# Designing a minibinder against a zebra mussel C1q domain-containing protein

Target, a C1q domain-containing protein from Dreissena polymorpha: MHVFITNSERQVVGTVAFSAYLNHDVTNLGPDHTIQLQGVVINEGNAYNPHTGVFTVPLDGVYFLTFTAEDYRPHRELLDIVVDGQMISSTVFGQNIDHYVGGNTVLAGLRKGQSVWVAVDSSESTGGSLQGDTGRYTTFSGFYLFE

Starting binder, 77 residues: MEEIIELFDELELLIEEIDNPALARVASSQYERLKRAYRRQKNRNDDDDDDGDSQLAEFLKKFISVMPEIIEKEKKK

Backbone model:
């Protein structure tokens, strides 16, 4: 188009944001298990799929990504934020008592079409657990910040 | 112990500097979830070791560490 379109004020919803939580306890977590957070608080742009646990990046940019997790059985938990199968952030928590809290917050440069999820690290042993329900103890959230 | 309270106070002040209402809601929601989790952890058992507090402090420090860039970039635009 050699006639320009100047109306950048055609404001579709101006943000990409999701916030999801586990709505039930999860047990027997093992290596590479993708955490599927089926309780949805915000899903602006519908890019988070609660059935797969995957956020599909709809817009290139820098994203604020954060998760909080609480276990409920004595077990070490090693959880990753993963982009297209590559770990970009890890956290370890839990030990010899139950109900430890852990998580991580990162800024990540992402490209449209990339997949982002939280997974049990491939090196972890089976037996991990995460607490869910309406208390929203385990959450995963993301927000588009800027290009 | 006292460090964690100071970290929560610092994070709250940084979140208050966010101008974008939607981003502020996401950051505040995460802050409140962490604060609730901390209270549950502290009320559960006086025999808790310091590892739980250290893990939460590390999380809070990371959250705090990303905030200045977010605030600065938001203010420039």
């Amino acid at each position: 188009m050699h006639v320009f379109i100047t109306n950048s004020e055609r404001q579709v919803v101006g943000t990409v944001a999701f916030s999801a939580y586990l709505n039930h306890d999860v047990t027997n977590l093992g290596p590479d298990h993708t955490i599927q957070l089926q309780g949805v608080v915000i899903n602006e742009g519908n890019a988070y799929n609660p059935h797969t646990g995957v956020f599909t990046v709809p817009l290139d940019g820098v994203y604020f990504l954060t998760f909080t997790a609480e276990d409920y059985r004595p077990h070490r938990e090693l959880l990753d934020i993963v982009v297209d199968g590559q770990m970009i952030s890890s956290t370890v928590f839990g030990q010899n008592i139950d109900h430890y809290v852990g998580g991580n917050t990162v800024l990540a440069g992402l490209r449209k079409g990339q997949s982002v999820w939280v997974a049990v690290d491939s090196s972890e042993s089976t037996g991990g657990s995460l607490q869910g329900d309406t208390g929203r103890y385990t959450t995963f959230s993301g927000f588009y910040l800027f290009e | 112990m006292e460090e964690i309270i100071e970290l929560f106070d610092e994070l709250e002040l940084l979140i208050e500097e966010i101008d974008n209402p939607a981003l502020a809601r996401v950051a505040s929601s995460q802050y409140e979830r962490l604060k609730r989790a901390y209270r549950r952890q502290k009320n559960r058992n006086d025999d808790d070791d310091d590892d739980g507090d250290s893990q939460l402090a590390e999380f809070l420090k990371k959250f705090i560490s990303v905030m200045p860039e977010i605030i600065e970039k938001e203010k420039k635009k």

The site lies mostly on the target's β-strands. Target residues Phe64, Leu107, Phe143 and Leu145 form a hydrophobic patch, beside a more polar stretch that includes Thr66, Thr68 and Glu70. The binder lays helices 2 and 3 across both.

All structures here, and all effects on binding, are computed rather than measured. Each mutant is made from the running best, initially the starting binder, and only improvements are carried forward.

## L23E + F59I

Q: What does L23E + F59I do?

A: It is predicted to weaken binding, and no reliable pose emerges. Binder Leu23 (helix 2) sat on the hydrophobic patch, and Phe59 (helix 3) covered target Thr68, Gly102, Gly103 and Asn104. Placing a charge against the patch or losing the ring could each be responsible.

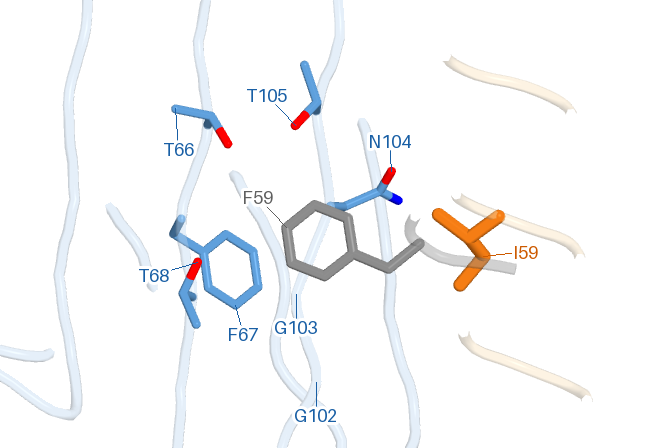
F59I overlaid on the earlier pose, with the old side chain gray, the new one orange and target residues, including Thr68, Gly103 and Asn104, blue. Throughout, dashed lines are the polar contacts of just the one model drawn; only those that persist from model to model count as bonds in the text.

## V26A + L34P

Q: How does V26A + L34P, in helix 2, fare?

A: Predicted affinity falls, and the binder's placement is uncertain. Its Val26 rested on target Phe64, while its Leu34 only grazed target Thr68. Alanine offers less hydrophobic surface and proline tends to break helices, so either may contribute.

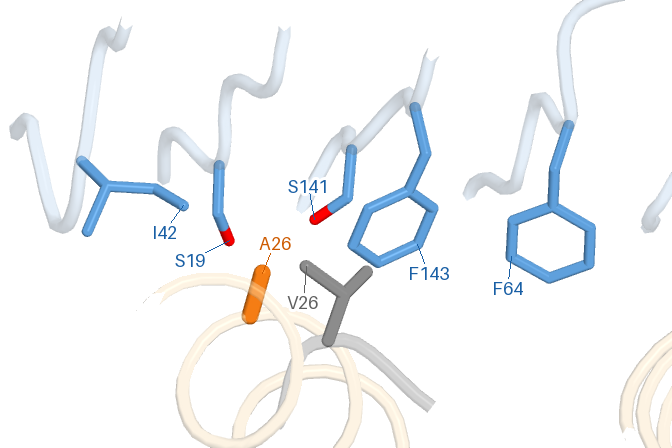
V26A with target Ile42, Phe64 and Phe143.

## Q30Y + I70V

Q: What follows from Q30Y + I70V?

A: Binding is predicted to weaken, with no dependable pose. Binder Gln30 (helix 2) hydrogen-bonded to target Thr66 and Thr68, and binder Ile70 (helix 3) lay against the hydrophobic patch. Tyrosine may crowd the threonines, and valine may cover too little of the patch.

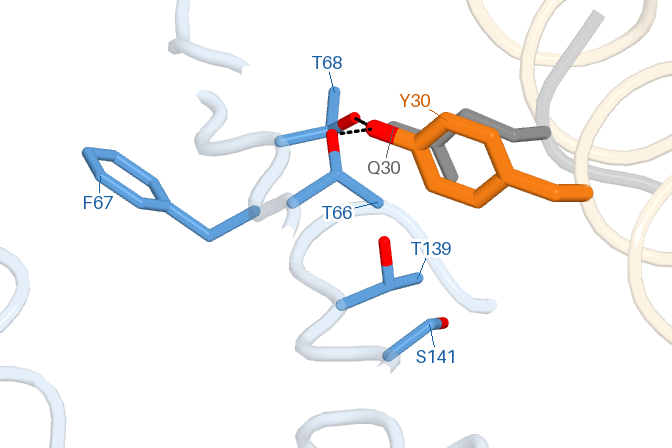
Q30Y with target Thr66, Thr68 and Thr139.

## R39E + D49S

Q: Does R39E + D49S change binding?

A: Predicted affinity holds about level. Neither binder position, in helix 2 and the following loop, has a lasting target contact before or after. Elsewhere, binder Asp48 gains a backbone hydrogen bond with target Tyr100, while binder Gln30 loses its bond to target Thr66.

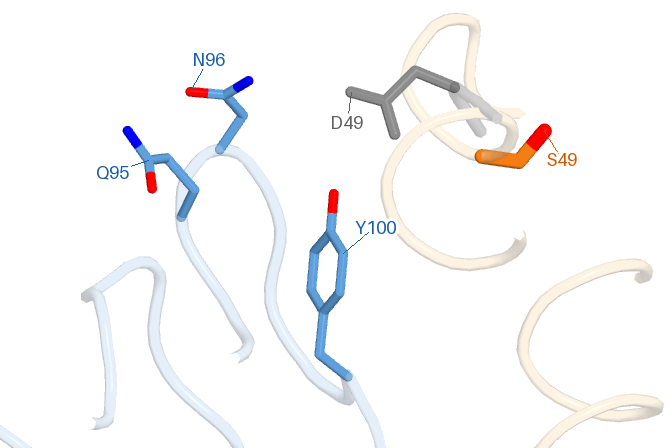
D49S with target Gln95, Asn96 and Tyr100.

## L34K + R40H

Q: What happens with L34K + R40H, in helix 2?

A: The pair is predicted to weaken binding, leaving the pose unresolved. Binder Arg40 formed a salt bridge with target Glu70, which histidine is unlikely to keep. Lysine also puts a charge at a hydrophobic position that may support the binder's fold. The effects cannot be separated.

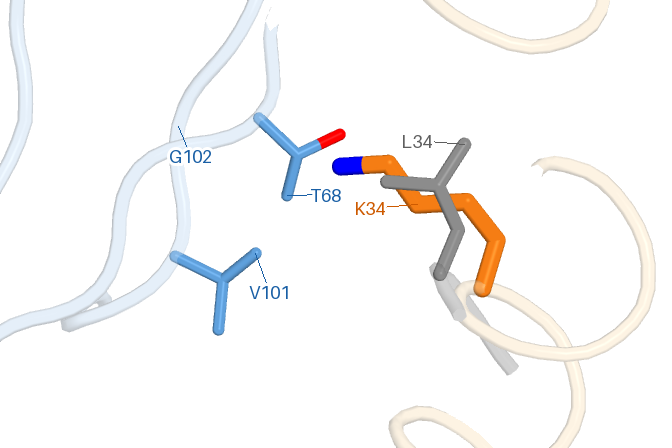
L34K with target Thr68, Val101 and Gly102.

## L23S + G52S

Q: How does L23S + G52S compare?

A: Predicted affinity rises, making this the running best. Binder Ser23 keeps only target Phe143 of leucine's partners, and binder Ser52 (helix 3) brushes target Ile97 and His99. The binder shifts, so that its Arg25 forms a salt bridge with target Glu44, its Val26 reaches target Ile42, and its Ile70 meets target Phe143. A small, uncharged residue at 23 may permit this resettling.

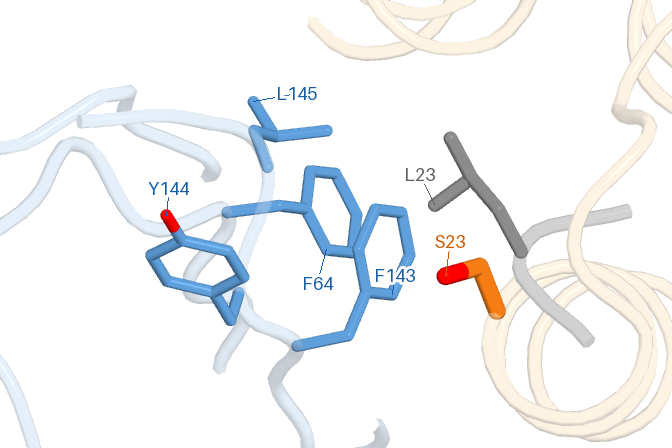
L23S with target Phe64, Phe143 and Leu145.

## R44L + F59Q

Q: What is the effect of R44L + F59Q?

A: Predicted affinity falls sharply, and no trustworthy pose remains. Binder Arg44 (helix 2) leaned on target His99, and binder Phe59 lay over target Gly102 and Gly103. Glycines leave a flat surface suited to a ring, which may explain why both mutants lacking Phe59 suffer, though neither isolates it.

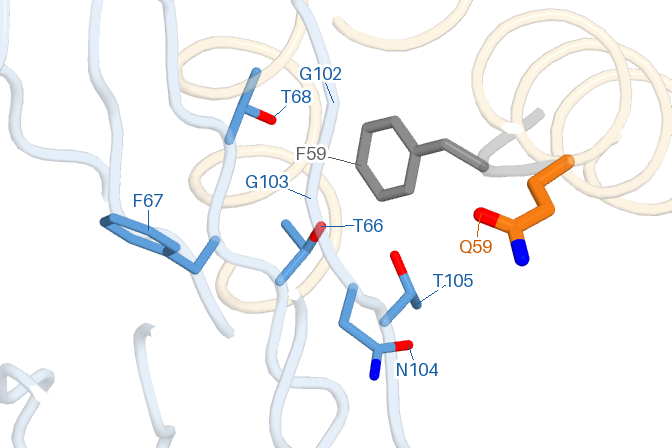
F59Q overlaid on the earlier pose, with target Gly102, Gly103 and Asn104.

## L56R + I70L

Q: Where does L56R + I70L, in helix 3, lead?

A: It is predicted to weaken binding greatly, with the pose in doubt. Binder Leu56 contacted target Val101, a poor partner for charged arginine. Binder Ile70 spanned the hydrophobic patch, where leucine's different branching might fit less well.

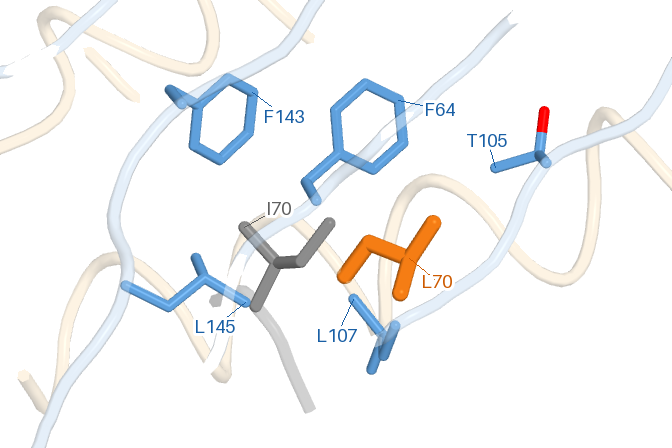
I70L overlaid on the earlier pose, with target Phe64, Leu107 and Phe143.

## R36Y + D49E

Q: What does R36Y + D49E do?

A: Predicted binding is essentially unchanged. Binder position 36 (helix 2) trades a glancing contact with target Gly135 for one with Tyr137, and the binder's loop residue 49 still has no steady partner.

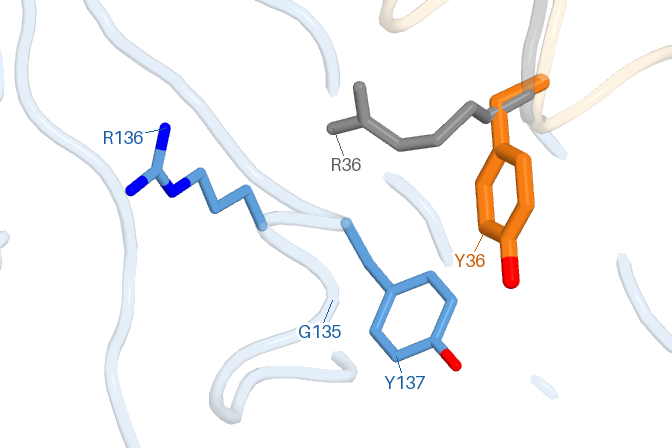
R36Y with target Gly135, Arg136 and Tyr137.

## R36N + E69I

Q: How does R36N + E69I fare?

A: Predicted affinity stays about the same. Binder position 69 (helix 3) rests on target Leu107 as either glutamate or isoleucine. Binder Asn36 makes no lasting contact, and binder Arg33 loses its links to target Glu70 and the Tyr137 backbone, at no evident net cost.

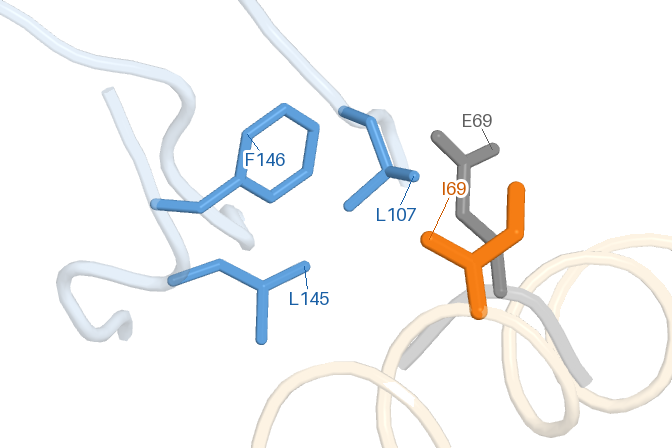
E69I with target Leu107, Leu145 and Phe146.

## A22Q + R33Q

Q: What comes of A22Q + R33Q, in helix 2?

A: Predicted affinity falls steeply, and the binder cannot be placed reliably. Its Ala22 skimmed target Thr15, Ala17 and Glu44, where glutamine may lack room. Its Arg33 paired with target Glu70 and bonded to the backbone of Arg136 and Tyr137. Either mutation could matter.

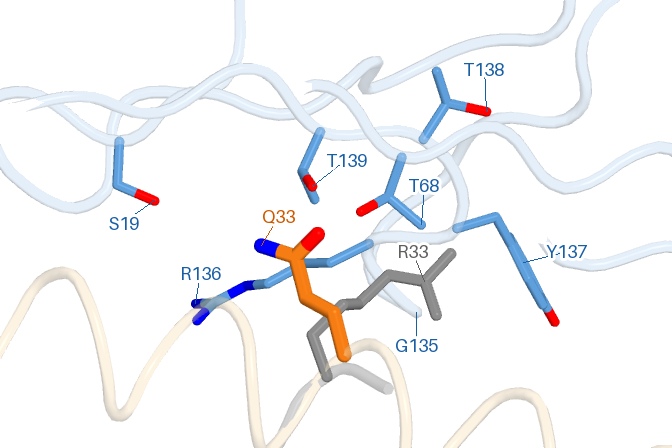
R33Q overlaid on the earlier pose, with target Arg136, Tyr137 and Thr139.

## A37G + R40V

Q: Does A37G + R40V, in helix 2, alter binding?

A: Little changes in predicted affinity. Binder Gly37 has a looser hold on target Val101, and binder Val40 touches target His99 instead of Glu70 and Tyr137. Gains elsewhere may compensate: binder Val26 meets target Ser141 and Gly142, and binder Gln30 regains its bond to target Thr66.

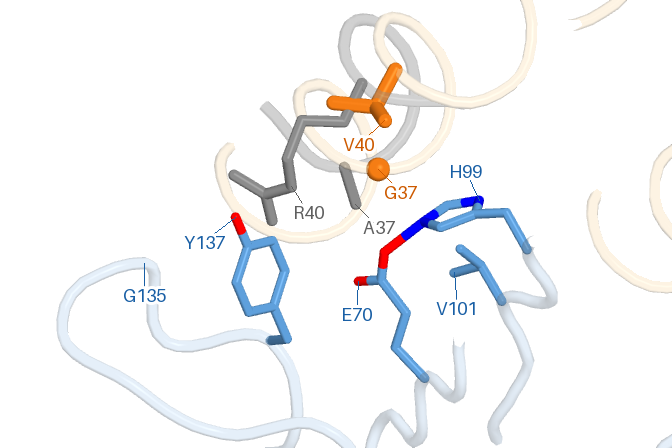
A37G + R40V with target Glu70, His99 and Val101.

## A22K + K62L

Q: What happens with A22K + K62L?

A: Binding is predicted to weaken greatly, and the pose is unclear. Binder Lys62 (helix 3) only brushed target Asn104 and Thr105, polar neighbors that may not suit leucine. Both mutants that enlarge binder Ala22 do very poorly, suggesting tight space there.

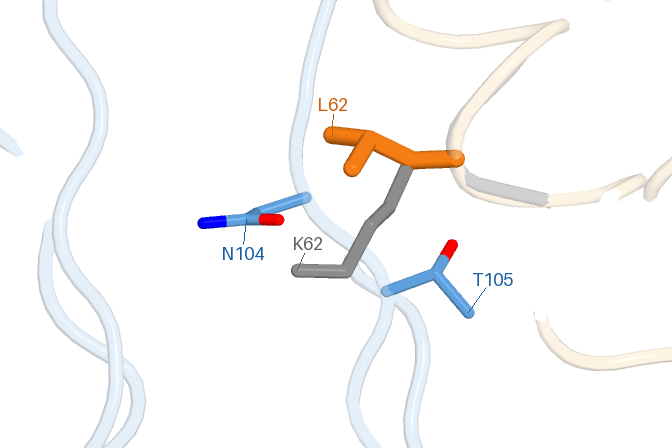
K62L overlaid on the earlier pose, with target Asn104 and Thr105.

## Q30E + K62Q

Q: What follows from Q30E + K62Q?

A: The pair is predicted to strengthen binding and becomes the running best. Binder Glu30 keeps the hydrogen bond to target Thr139 and exchanges the one to Thr68 for one to Ser141. Binder Gln62 now sits against target Asn104 and Thr105, bonding to the former and to the latter's backbone. Both side chains plausibly match their polar surroundings better.

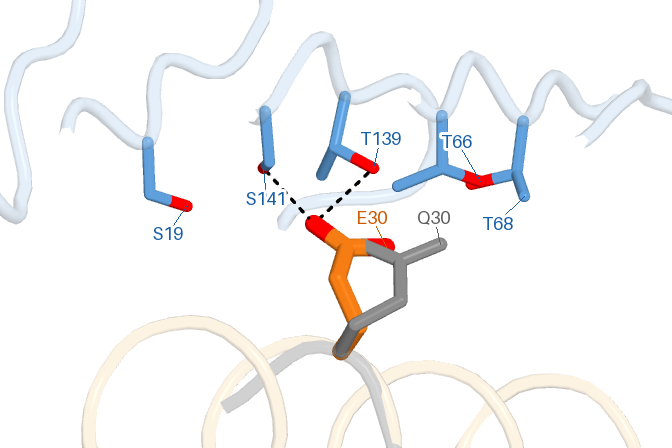
Q30E with target Thr66, Thr139 and Ser141.

## N45H + F63A

Q: How does N45H + F63A compare?

A: Predicted affinity falls a long way. Binder Phe63 (helix 3) pressed against target Phe64, whereas alanine merely grazes target Thr105. The salt bridge from binder Arg25 also disappears. His45, in the binder's loop, gains contacts with target Ile97 and Asp98, so the missing ring is the likelier cause.

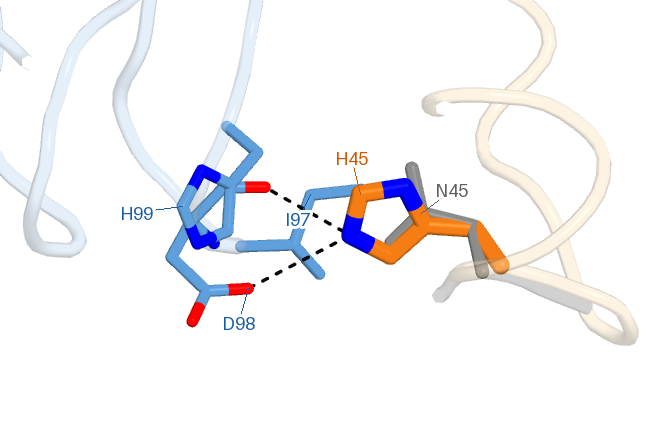
N45H with target Ile97, Asp98 and His99.

## E17Q + R33S

Q: What is the effect of E17Q + R33S?

A: Predicted affinity rises, and both mutations join the running best. Binder position 17 (helix 1) stays off the interface. Binder Ser33 gives up arginine's contacts with target Thr68, Tyr137 and Thr139 and bonds to the Arg136 backbone. Elsewhere, binder Arg44 gains a salt bridge with target Glu70, and binder Lys73 reaches target Leu145. The smaller serine may let the helices seat better, though its role is not isolated.

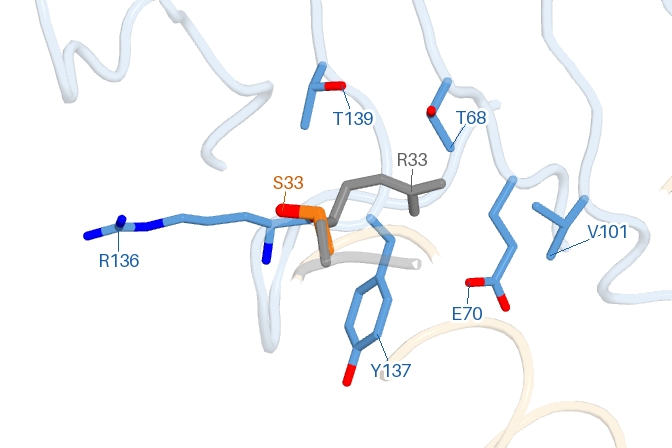
R33S with target Glu70, Arg136 and Tyr137.

## L34I + E69K

Q: Where does L34I + E69K lead?

A: Binding is predicted to stay much the same. Binder Ile34 settles against target Thr68, and binder Lys69 touches target Phe146 as well as Leu107. Losing the recently gained contacts of binder Arg44 and Lys73 may offset this.

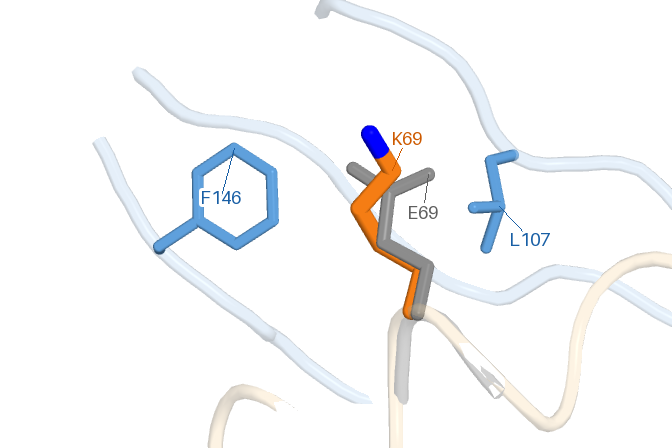
E69K with target Leu107 and Phe146.

## N45Y + Q62R

Q: What does N45Y + Q62R do?

A: Predicted affinity hardly moves. Binder Tyr45 rests on target Ile97 and bonds to Asp98, while binder Arg62 keeps target Asn104 but loses Thr105. Binder Arg44 loses its salt bridge, and binder Arg36 nears the like-charged target Arg136. Gains and losses seem to cancel.

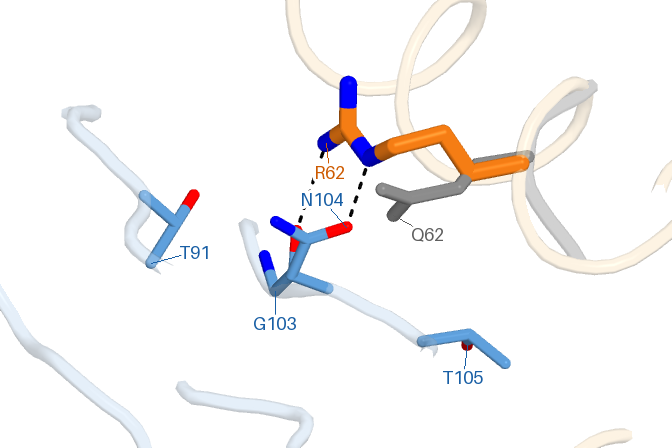
Q62R with target Gly103, Asn104 and Thr105.

## What this target wants

The overall best carries L23S + G52S + Q30E + K62Q + E17Q + R33S. It is predicted to bind far more strongly than the start, through a confidently modelled interface.

Final sequence: MEEIIELFDELELLIEQIDNPASARVASSEYESLKRAYRRQKNRNDDDDDDSDSQLAEFLKQFISVMPEIIEKEKKK

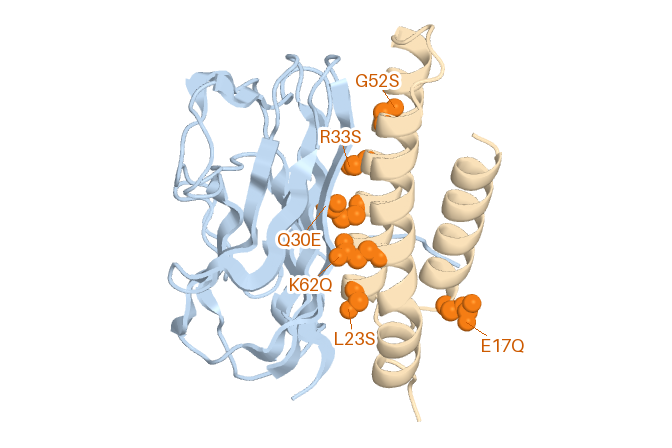
The final complex, with the target pale blue, the binder pale orange and side chains that differ from the start as orange spheres.

Because mutations came in pairs, preferences at single positions are inferences. On binder helix 3, the predictions favor hydrophobic anchors: Phe59 over the target's glycines, Leu56 near target Val101, and Phe63, Val66 and Ile70 on the hydrophobic patch. Binder position 62 suits a side chain that hydrogen-bonds to target Asn104.

On binder helix 2, they favor small residues at 22, 23 and 33, valine at 26, and glutamate at 30 among the target's hydroxyl groups. Binder Arg25 and Arg44 supply salt bridges to target Glu44 and Glu70, respectively. Binder positions 36, 39, 49 and 69 appear tolerant.

The predictions disfavor removing the binder's rings at 59 or 63, adding bulk at 22 or 30, placing charge at 23, 34 or 56, replacing Ile70, and putting proline within helix 2.